# Reading a Helical Face of Ribosomal Protein S15

How do you grip a surface that is greasy in the middle and positively charged around it? That is the problem posed by 30S ribosomal protein S15 from Candidatus Naiadarchaeales. Along one helix of the target, L102, Y106, M109 and L110 offer oily, partly aromatic surface. Around them sit the basic residues R105, K114, R116 and K120, with the small polar residues S113 and S117 in between. A binder has to satisfy both characters at once.

Target sequence: MVEKTKAKKKTKKAEPKEKKLSTQEVTETILDLARTGTPSVKIGHILKEEHGILNVKELTGKRITQILRENNLAPKLPADLNALIQKAASIRKHVATHKIDLEARYGLMLTESKIRSLAKYYKREKVLPVDWKYVAAERVA

The binder is a small helical protein of 66 residues. Its second and third helices face the target.

Starting binder sequence: SKDEKEKIAEELIERLGKVDPELAEKFKELFEFIKANDDDDDDDDEFFEQLIELLQMVLEYKEAQN

Predicted complex (target, then binder):
Amino acid sequence: MVEKTKAKKKTKKAEPKEKKLSTQEVTETILDLARTGTPSVKIGHILKEEHGILNVKELTGKRITQILRENNLAPKLPADLNALIQKAASIRKHVATHKIDLEARYGLMLTESKIRSLAKYYKREKVLPVDWKYVAAERVA
Amino acid sequence: SKDEKEKIAEELIERLGKVDPELAEKFKELFEFIKANDDDDDDDDEFFEQLIELLQMVLEYKEAQN
Repeated sequence: MVEKTKAKKKTKKAEPKEKKLSTQEVTETILDLARTGTPSVKIGHILKEEHGILNVKELTGKRITQILRENNLAPKLPADLNALIQKAASIRKHVATHKIDLEARYGLMLTESKIRSLAKYYKREKVLPVDWKYVAAERVA
Repeated sequence: SKDEKEKIAEELIERLGKVDPELAEKFKELFEFIKANDDDDDDDDEFFEQLIELLQMVLEYKEAQN
């Protein structure tokens, strides 16, 4: 990704970054920690402990999970959960054009209920972040 | 509220049972599955709303055949 910013603009801001208080520096720290595999909860803890940052949302305008998602660093889904999400997206697309297909609507509700149940299990097992949320999208990107 | 929507869904399933008992049993199974996964999540209301909407559509269709 070219937005990795090998550009020297970050080096030009070294003086203010010595305190690591800038919004841009905080964002880069979050991304770097995520790239090393650090969970979002731990990233928040590290920011508090090492940099005194109590509220990333107030400083950056976005939650850590939003920042990670925008930079394609969100956790990879377990295969079975991803399969259910893909199935639900396919059924939802079908229902959007065939609104009177009541069997398909029943199947969609069942599939989404299974997604919720499986996501809850993975949150309990710490495979998914506790703030992970299923988004009912017509197409999963 | 969620409790009101659960009551509405139960009443619709019971009504469906008077017209199509086998289909009502399928909806009862789905209803119970949704309830069993209900741990005070904020989004549970939407699942019950969708269930109610579907039940109403099914009832309109089935009762019109009667």

In this starting model, the binder's F27, L30, L51, L54, M57 and V58 cover the oily strip. F33 lies against S113 and K114, and N37 bonds with S117. The acids D39, D44 and E53 pair with K120, R116 and R105. Every structure and every outcome below comes from a computer model, and none has been tested at the bench.

Each variant is compared with the incumbent, the best design so far. Try to guess each answer before reading on.

## 1. L30I + E53L

Where does the L30I + E53L variant stand relative to the incumbent in predicted binding to the target? Behind it. L30, in the middle of binder helix 2, touches Y106, M109 and L110, and isoleucine keeps all three. E53, on helix 3, forms a salt bridge with the target's R105, and L53 has no steady partner. Q50 also leaves M109. The likely reason is charge: leucine has none to offer an arginine. The incumbent stays.

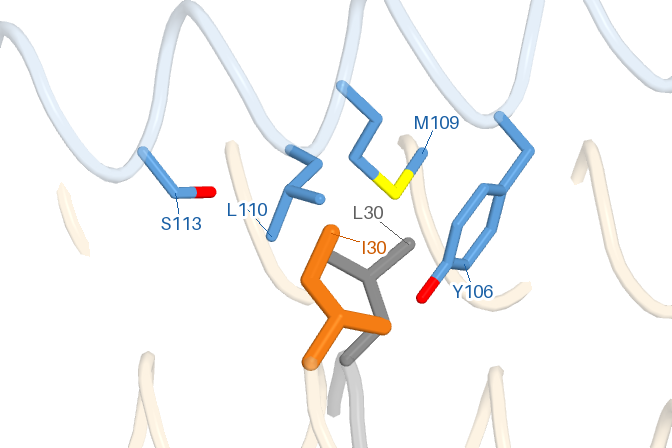
Close-up of L30I near the target's Y106, M109, L110 and S113, with the old side chain gray, the new one orange and the target's residues blue. Here and below, any dashes link polar atoms that lie close in one sampled model; the description keeps to bonds found in a majority of the models.

## 2. D43K + L54W

Is the D43K + L54W variant expected to bind the target worse? Yes, far worse. L54 sits on helix 3 at the heart of the oily patch, against L102, R105, Y106 and M109. D43, near the start of that helix, has no steady contact. With both replacements, the model cannot settle on a way to dock the binder, so there are no new contacts to read. One inference is that tryptophan is too bulky for leucine's place, though D43K may share the blame. The incumbent stays.

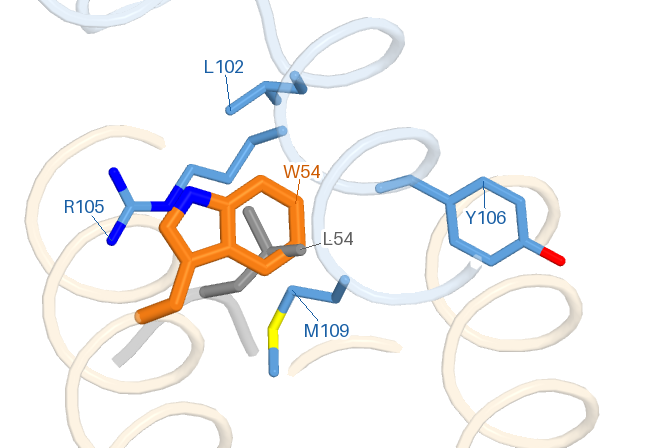
Close-up of L54W with the target's L102, R105, Y106 and M109.

## 3. K26V + D43V

Is predicted binding preserved, improved or reduced following K26V + D43V? Reduced. K26, early in helix 2, bonds to the target's Y106 through its own backbone and also rests against that ring. V26 does both as well. V43 even gains a contact with R116 that D43 lacked. So the listed contacts do not explain the drop, and it cannot be assigned to either replacement. The incumbent stays.

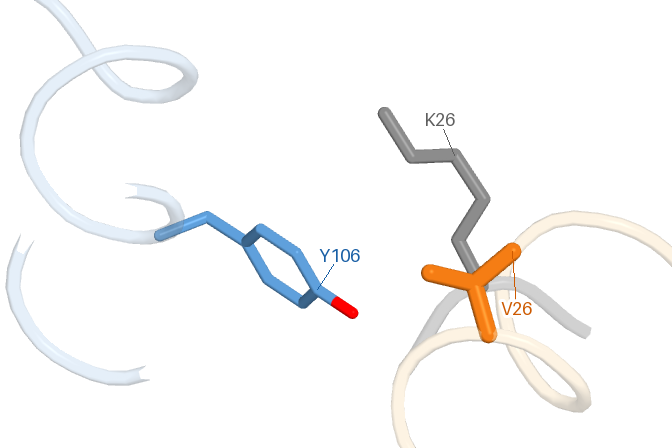
Close-up of K26V beside the target's Y106.

## 4. K26S + F27L

Following K26S + F27L, how does the binder compare with the incumbent in modelled binding? It binds far worse. These neighbors on helix 2 both lie against the target's Y106 in the incumbent. After the replacements, no dependable docked arrangement emerges, so the fate of each contact is unknown. A plausible reason is that leucine lacks the aromatic ring that F27 sets against the tyrosine, but K26S changes alongside it and could matter just as much. The incumbent stays.

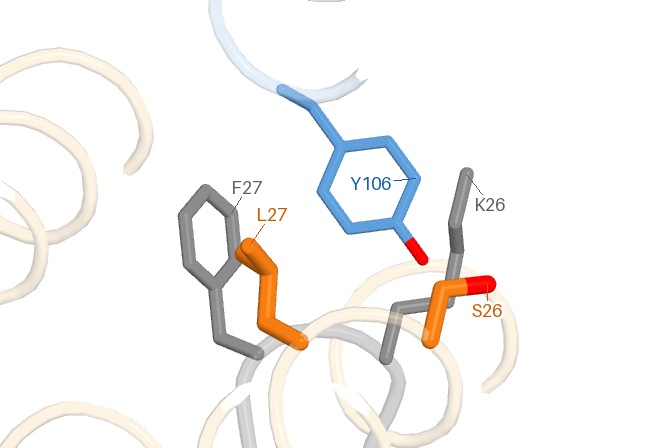
Close-up of K26S and F27L beside the target's Y106.

## 5. D39H + L51Q

Where would you place the D39H + L51Q variant against the incumbent in predicted binding? Behind it. D39, in the loop between helices 2 and 3, pairs with the target's K120. H39 only grazes K120 and R124. On helix 3, Q51 still reaches M109, as L51 did. Elsewhere, K26 and D44 gain salt bridges with E103 and K120, while L54 lets go of L102 and Y106. Losing an acid beside basic residues is one likely cost. The incumbent stays.

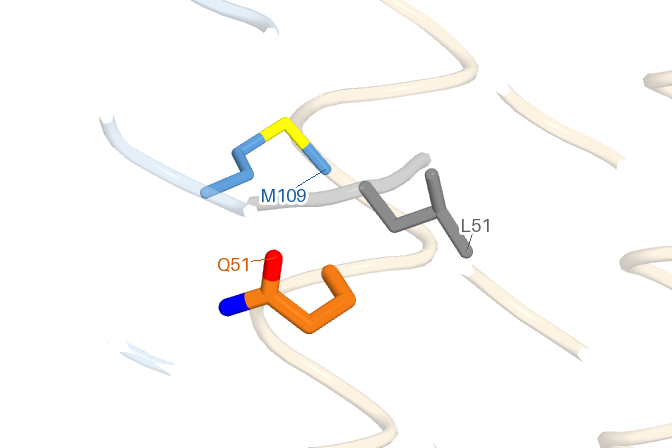
Close-up of L51Q beside the target's M109.

## 6. K26F + A36V

Is the K26F + A36V variant going to bind worse, according to the model? Yes, far worse. K26 meets Y106 from helix 2, and A36, near the end of the same helix, just brushes K120. An extra aromatic ring near a tyrosine might sound attractive, yet the prediction gives no trustworthy placement of this binder on the target. Without one, the contacts cannot say why, or which replacement is responsible. The incumbent stays.

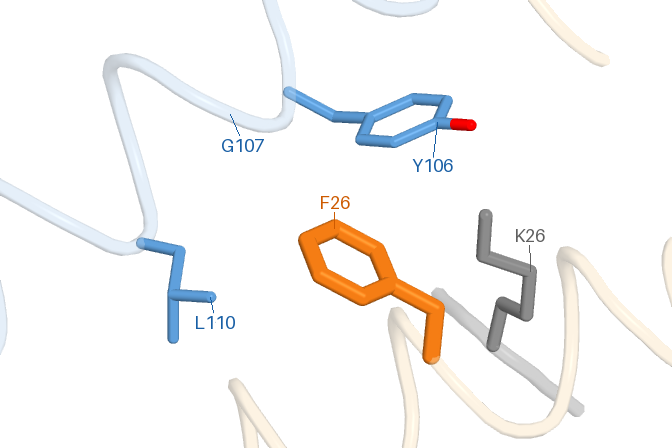
Close-up of K26F near the target's Y106, G107 and L110.

## 7. F33W + L51M

Is predicted binding preserved, improved or reduced following F33W + L51M? Reduced. On helix 2, W33 covers S113 and K114 just as F33 did. On helix 3, M51 still lies against M109, as L51 did. The one listed loss is nearby, where Q50 no longer rests on M109. That is a small change for a plain drop, so most of the result remains unexplained. The incumbent stays.

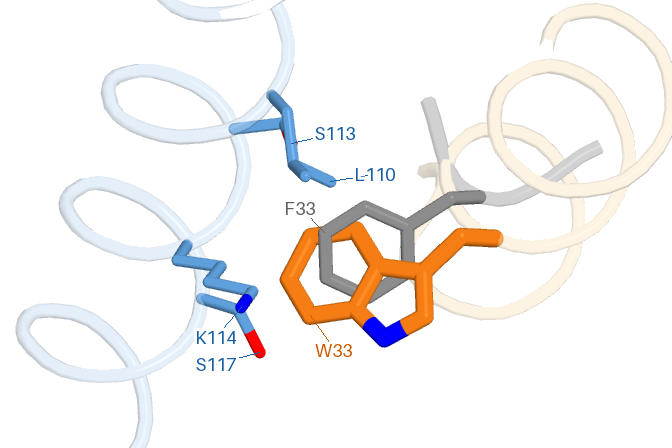
Close-up of F33W near the target's L110, S113, K114 and S117.

## 8. K26E + F47I

Following K26E + F47I, how does the binder compare with the incumbent in computed binding? It binds worse. E26 keeps the backbone hydrogen bond to Y106, but its side chain no longer lies against the ring. On helix 3, F47 covers E112 and R116, whereas I47 turns to M109. D44 also loses its salt bridge with R116. Giving up that pairing of opposite charges may contribute, though the two replacements cannot be separated. The incumbent stays.

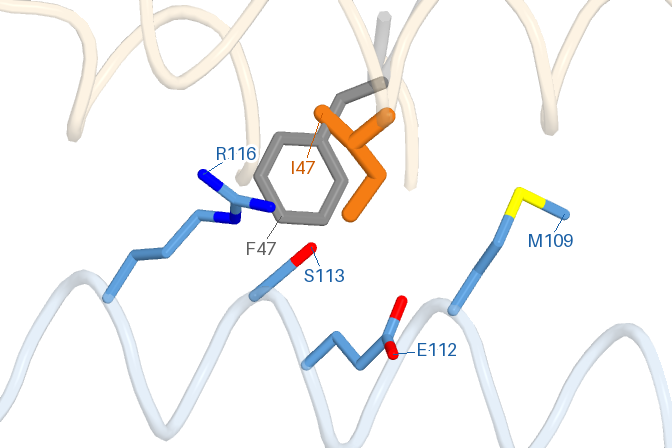
Close-up of F47I near the target's M109, E112, S113 and R116.

## 9. F27I + F33Y

Where does the F27I + F33Y variant rank against the incumbent in predicted binding? Behind it. Both positions are on helix 2. I27 still meets Y106, and Y33 keeps S113 and K114 while adding S117. Farther along the interface, L54 drops its contact with L102. The gain at 33 does not rescue the design. Perhaps isoleucine, having no aromatic ring, is a poorer partner for Y106, but the pair was changed together. The incumbent stays.

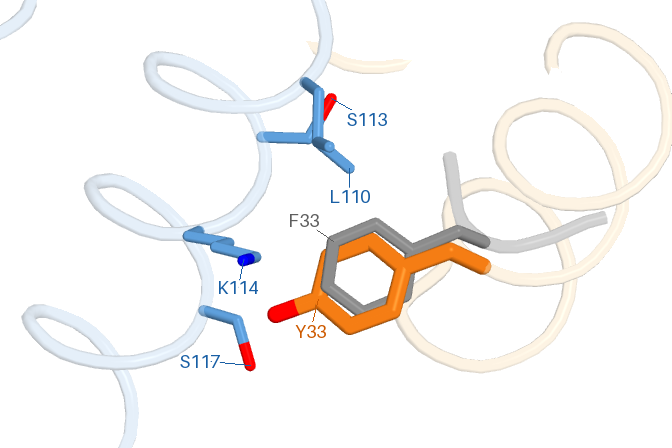
Close-up of F33Y near the target's L110, S113, K114 and S117.

## 10. I34D + L54I

Is the I34D + L54I variant expected to bind the target worse? Yes, worse. I34, on the target-facing side of helix 2, lightly touches M109, S113 and R116, while D34 grazes only S113. I54 keeps M109 but loses L102, R105 and Y106. The whole binder shifts on the target, with L23 picking up L102 and D44 losing R116. One inference is that a charged aspartate suits the neighborhood of oily M109 poorly. The incumbent stays.

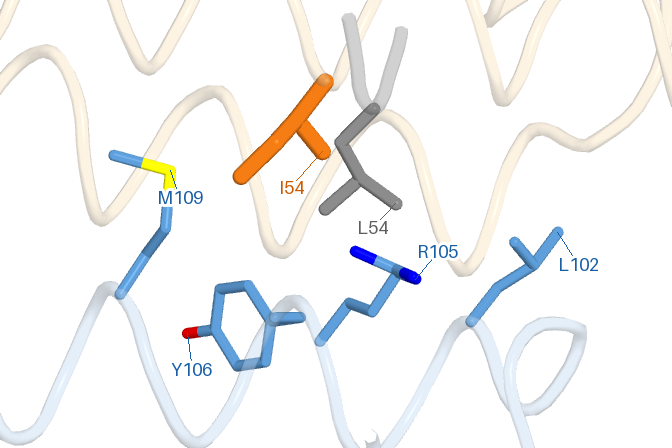
Close-up of L54I with the target's L102, R105, Y106 and M109.

## 11. I34M + Y61R

Is predicted binding preserved, improved or reduced following I34M + Y61R? Improved. M34 now rests firmly on the target's M109, where I34 had only light contacts. Y61, toward the end of helix 3, had no steady partner. R61 hydrogen-bonds to the backbone of I100 and lies along L102. F47 also reaches M109. Arginine's long, polar-tipped side chain plausibly suits this mixed spot, but the two replacements share the credit. This variant becomes the incumbent.

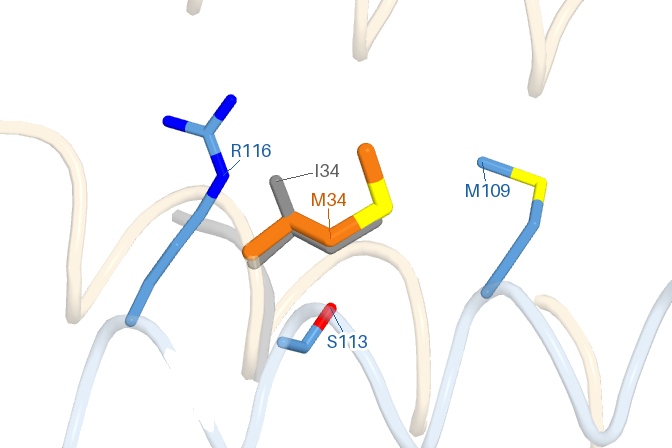
Close-up of I34M near the target's M109, S113 and R116.

## 12. D39E + D43E

Following D39E + D43E, how does the binder compare with the new incumbent in modelled binding? The two are about equal. D39 pairs with K120 from the loop, while E39 merely skims it. On helix 3, D43 grazes R116, and E43 lightly touches R116, K133 and Y134. A reasonable inference is that both positions keep their negative charge near basic residues, so little changes overall. The incumbent stays.

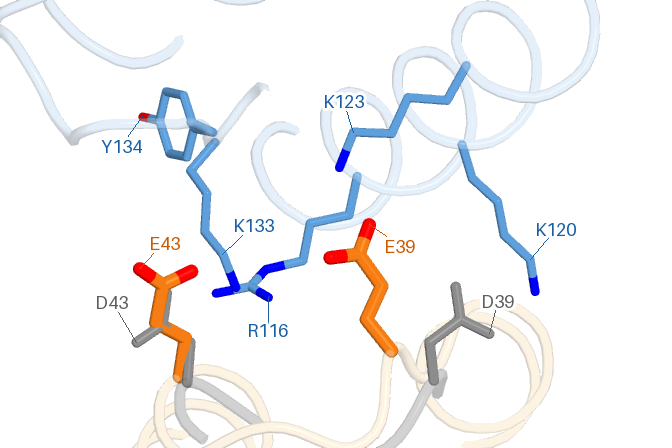
Close-up of D43E and D39E near the target's R116, K120, K123, K133 and Y134.

## 13. F33H + D43Q

Where does the F33H + D43Q variant stand relative to the incumbent in predicted binding? Ahead of it. On helix 2, F33 lies against S113, K114 and S117. H33 gives up S117 but keeps the other two and adds a hydrogen bond to S113. Q43 makes only light contacts with R116, K133 and Y134, and L54 regains M109. Histidine's polar ring can bond to a serine where phenylalanine's cannot, which may help, although D43Q arrives with it. This variant becomes the incumbent.

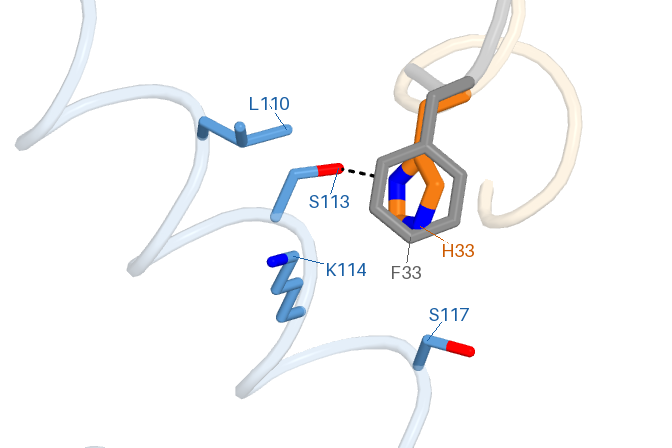
Close-up of F33H near the target's L110, S113, K114 and S117.

## 14. H33F + D40Y

Is the H33F + D40Y variant going to bind worse, by the model's reckoning? Yes, worse. F33 still covers S113 and K114, but the hydrogen bond to S113 is gone, as expected for a side chain with no polar group. In the loop, D40 brushes K133 and Y40 brushes K120 instead, while neighboring D39 loses its salt bridge with K120. Either replacement could account for the drop. The incumbent stays.

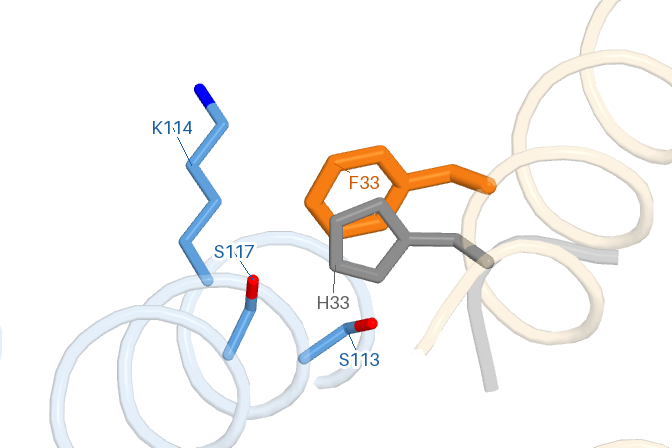
Close-up of H33F near the target's S113, K114 and S117.

## 15. F27H + F47M

Is predicted binding preserved, improved or reduced following F27H + F47M? Roughly preserved. H27 still lies against Y106 from helix 2, perhaps because histidine is also aromatic. On helix 3, F47 spans M109, E112, S113 and R116, and M47 keeps only R116. Meanwhile, N37 gains a hydrogen bond to S113. Contacts lost in one place and gained in another leave the overall prediction about where it was. The incumbent stays.

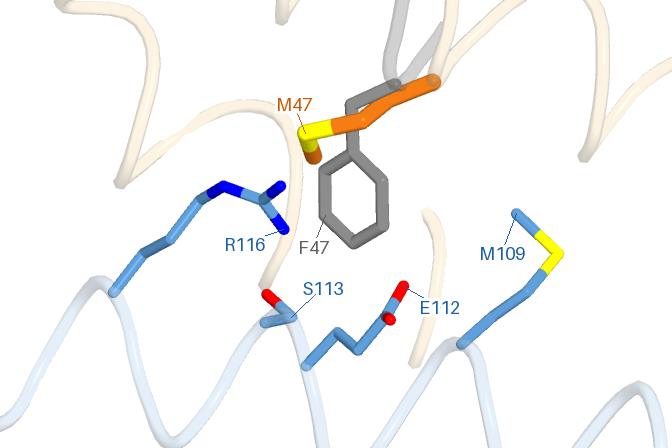
Close-up of F47M near the target's M109, E112, S113 and R116.

## 16. E46V + F47N

Following E46V + F47N, how does the binder compare with the incumbent in computed binding? It binds better. Position 46, on helix 3, has no steady target contact before or after. N47 only skims M109 and R116, far less than F47 covered. Yet N37 gains side-chain hydrogen bonds to S113 and to the backbone of S117, and Q43 settles on R116. Those polar gains may outweigh the lost packing, but the contacts do not reveal what E46V contributes. This variant becomes the incumbent.

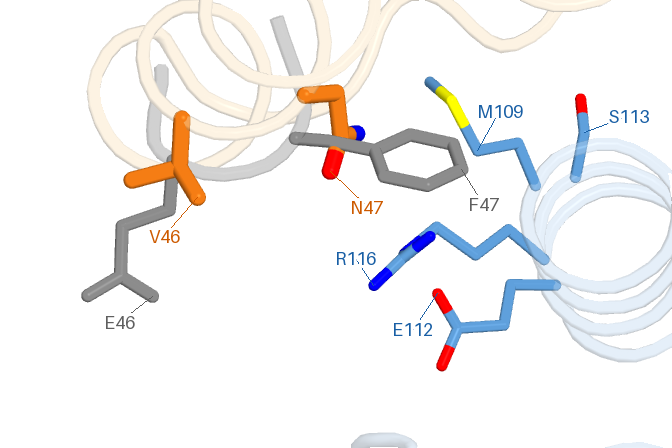
Close-up of F47N and E46V near the target's M109, E112, S113 and R116.

## 17. E10R + D39E

Where would the E10R + D39E variant fall relative to the incumbent in predicted binding? About level with it. Position 10 is on helix 1 and has no steady target contact with either residue, even though its charge reverses. In the loop, D39 now only grazes R116, while E39 rests against it. Q43 loses its own hold on R116 in exchange. One acid replaces another here, so a near-even result is unsurprising. The incumbent stays.

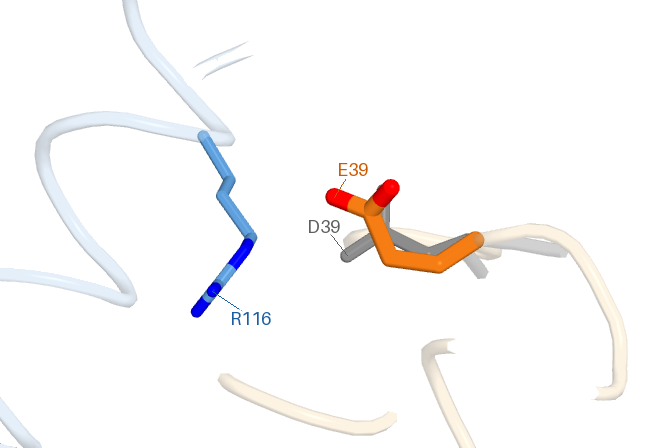
Close-up of D39E beside the target's R116.

## 18. A36F + D39E

Is the A36F + D39E variant predicted to bind the target worse? No, about equally. Despite its size, F36 brushes K120 no more firmly than A36 did. E39 again lies against R116 and Q43 again lets go of it. N37 also loses its hydrogen bond to the backbone of S117. The likely reading is that position 36 sits at the margin, where added bulk finds little to hold. The incumbent stays.

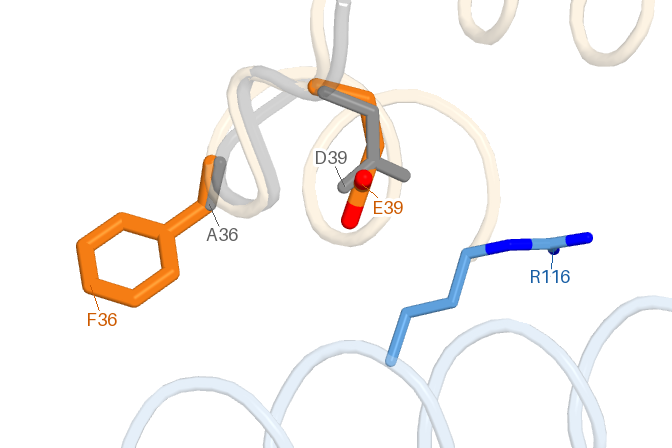
Close-up of D39E and A36F near the target's R116.

## 19. L30P + D40Q

Is predicted binding preserved, improved or reduced following L30P + D40Q? Sharply reduced. P30 keeps M109 and L110 but loses Y106, and Q40 gives up D40's faint touch on K133. The larger loss is at H33, which drops both S113 and K114. Proline disfavors the middle of a helix, so a disturbed helix 2 is a fair inference. New contacts from F27, V46 and Q50 do not make up for it. The incumbent stays.

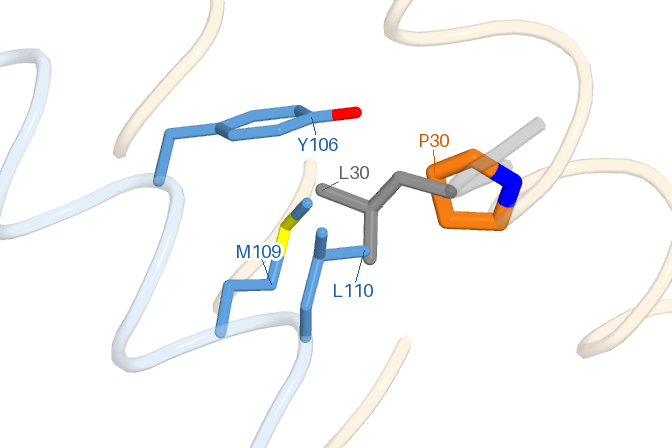
Close-up of L30P near the target's Y106, M109 and L110.

## The design that remains

The best design overall is the variant from section 16. It carries F33H, I34M, D43Q, E46V, F47N and Y61R, and is predicted to bind far better than the starting design.

Final binder sequence: SKDEKEKIAEELIERLGKVDPELAEKFKELFEHMKANDDDDDQDDVNFEQLIELLQMVLERKEAQN

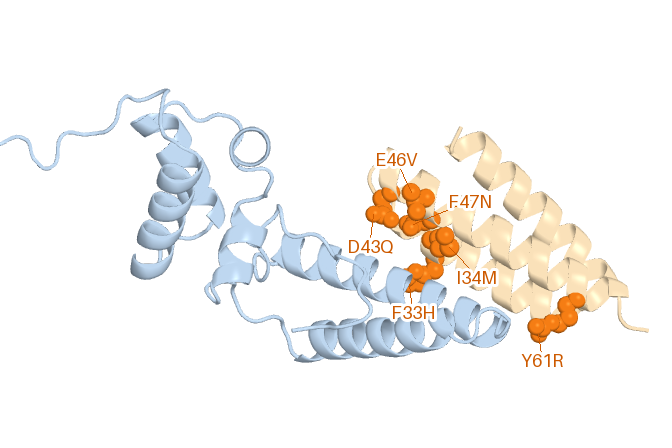
The whole final complex, with the target pale blue, the binder pale orange and the side chains that differ from the start shown as orange spheres.

## What this target wants from a binder

For the oily strip, the predictions favor a snug hydrophobic core. L30, L51 and L54 meet Y106, M109 and their neighbors, and every variant that changes one of them falls behind, though always with a second replacement present. Avoid proline at 30, and be wary of tryptophan or isoleucine at 54. M57 and V58 cover L102 and were never varied.

At 27, facing Y106, an aromatic side chain looks best: histidine roughly holds level, while the variants with leucine or isoleucine fall behind. At 26, lysine is the safest choice. Valine, serine, phenylalanine and glutamate all appear in weaker variants, for reasons the contacts leave unclear.

Toward the serines, the model favors polar groups that can hydrogen-bond. Histidine at 33 does better than phenylalanine in both comparisons, each with a partner replacement, and tryptophan and tyrosine bring no gain. N37, never varied, bonds with S113 and S117 in the final model. At 34, methionine suits M109, while aspartate appears in a weaker variant.

Around the basic rim, the lesson is subtler than "add acids". Position 39 accepts aspartate or glutamate, and histidine there accompanies a loss. Yet position 43 does well with uncharged glutamine, and lysine there appears in a failed docking. The starting salt bridges are not among the final model's steady contacts, so charge pairing seems helpful but not sufficient. At 47, asparagine appears in a better variant than phenylalanine, so covering more surface is not always favored. At 61, a long arginine can reach the backbone of I100 and lie along L102.

Most of these replacements were tested in pairs, so each lesson is a lead to test singly, and then at the bench.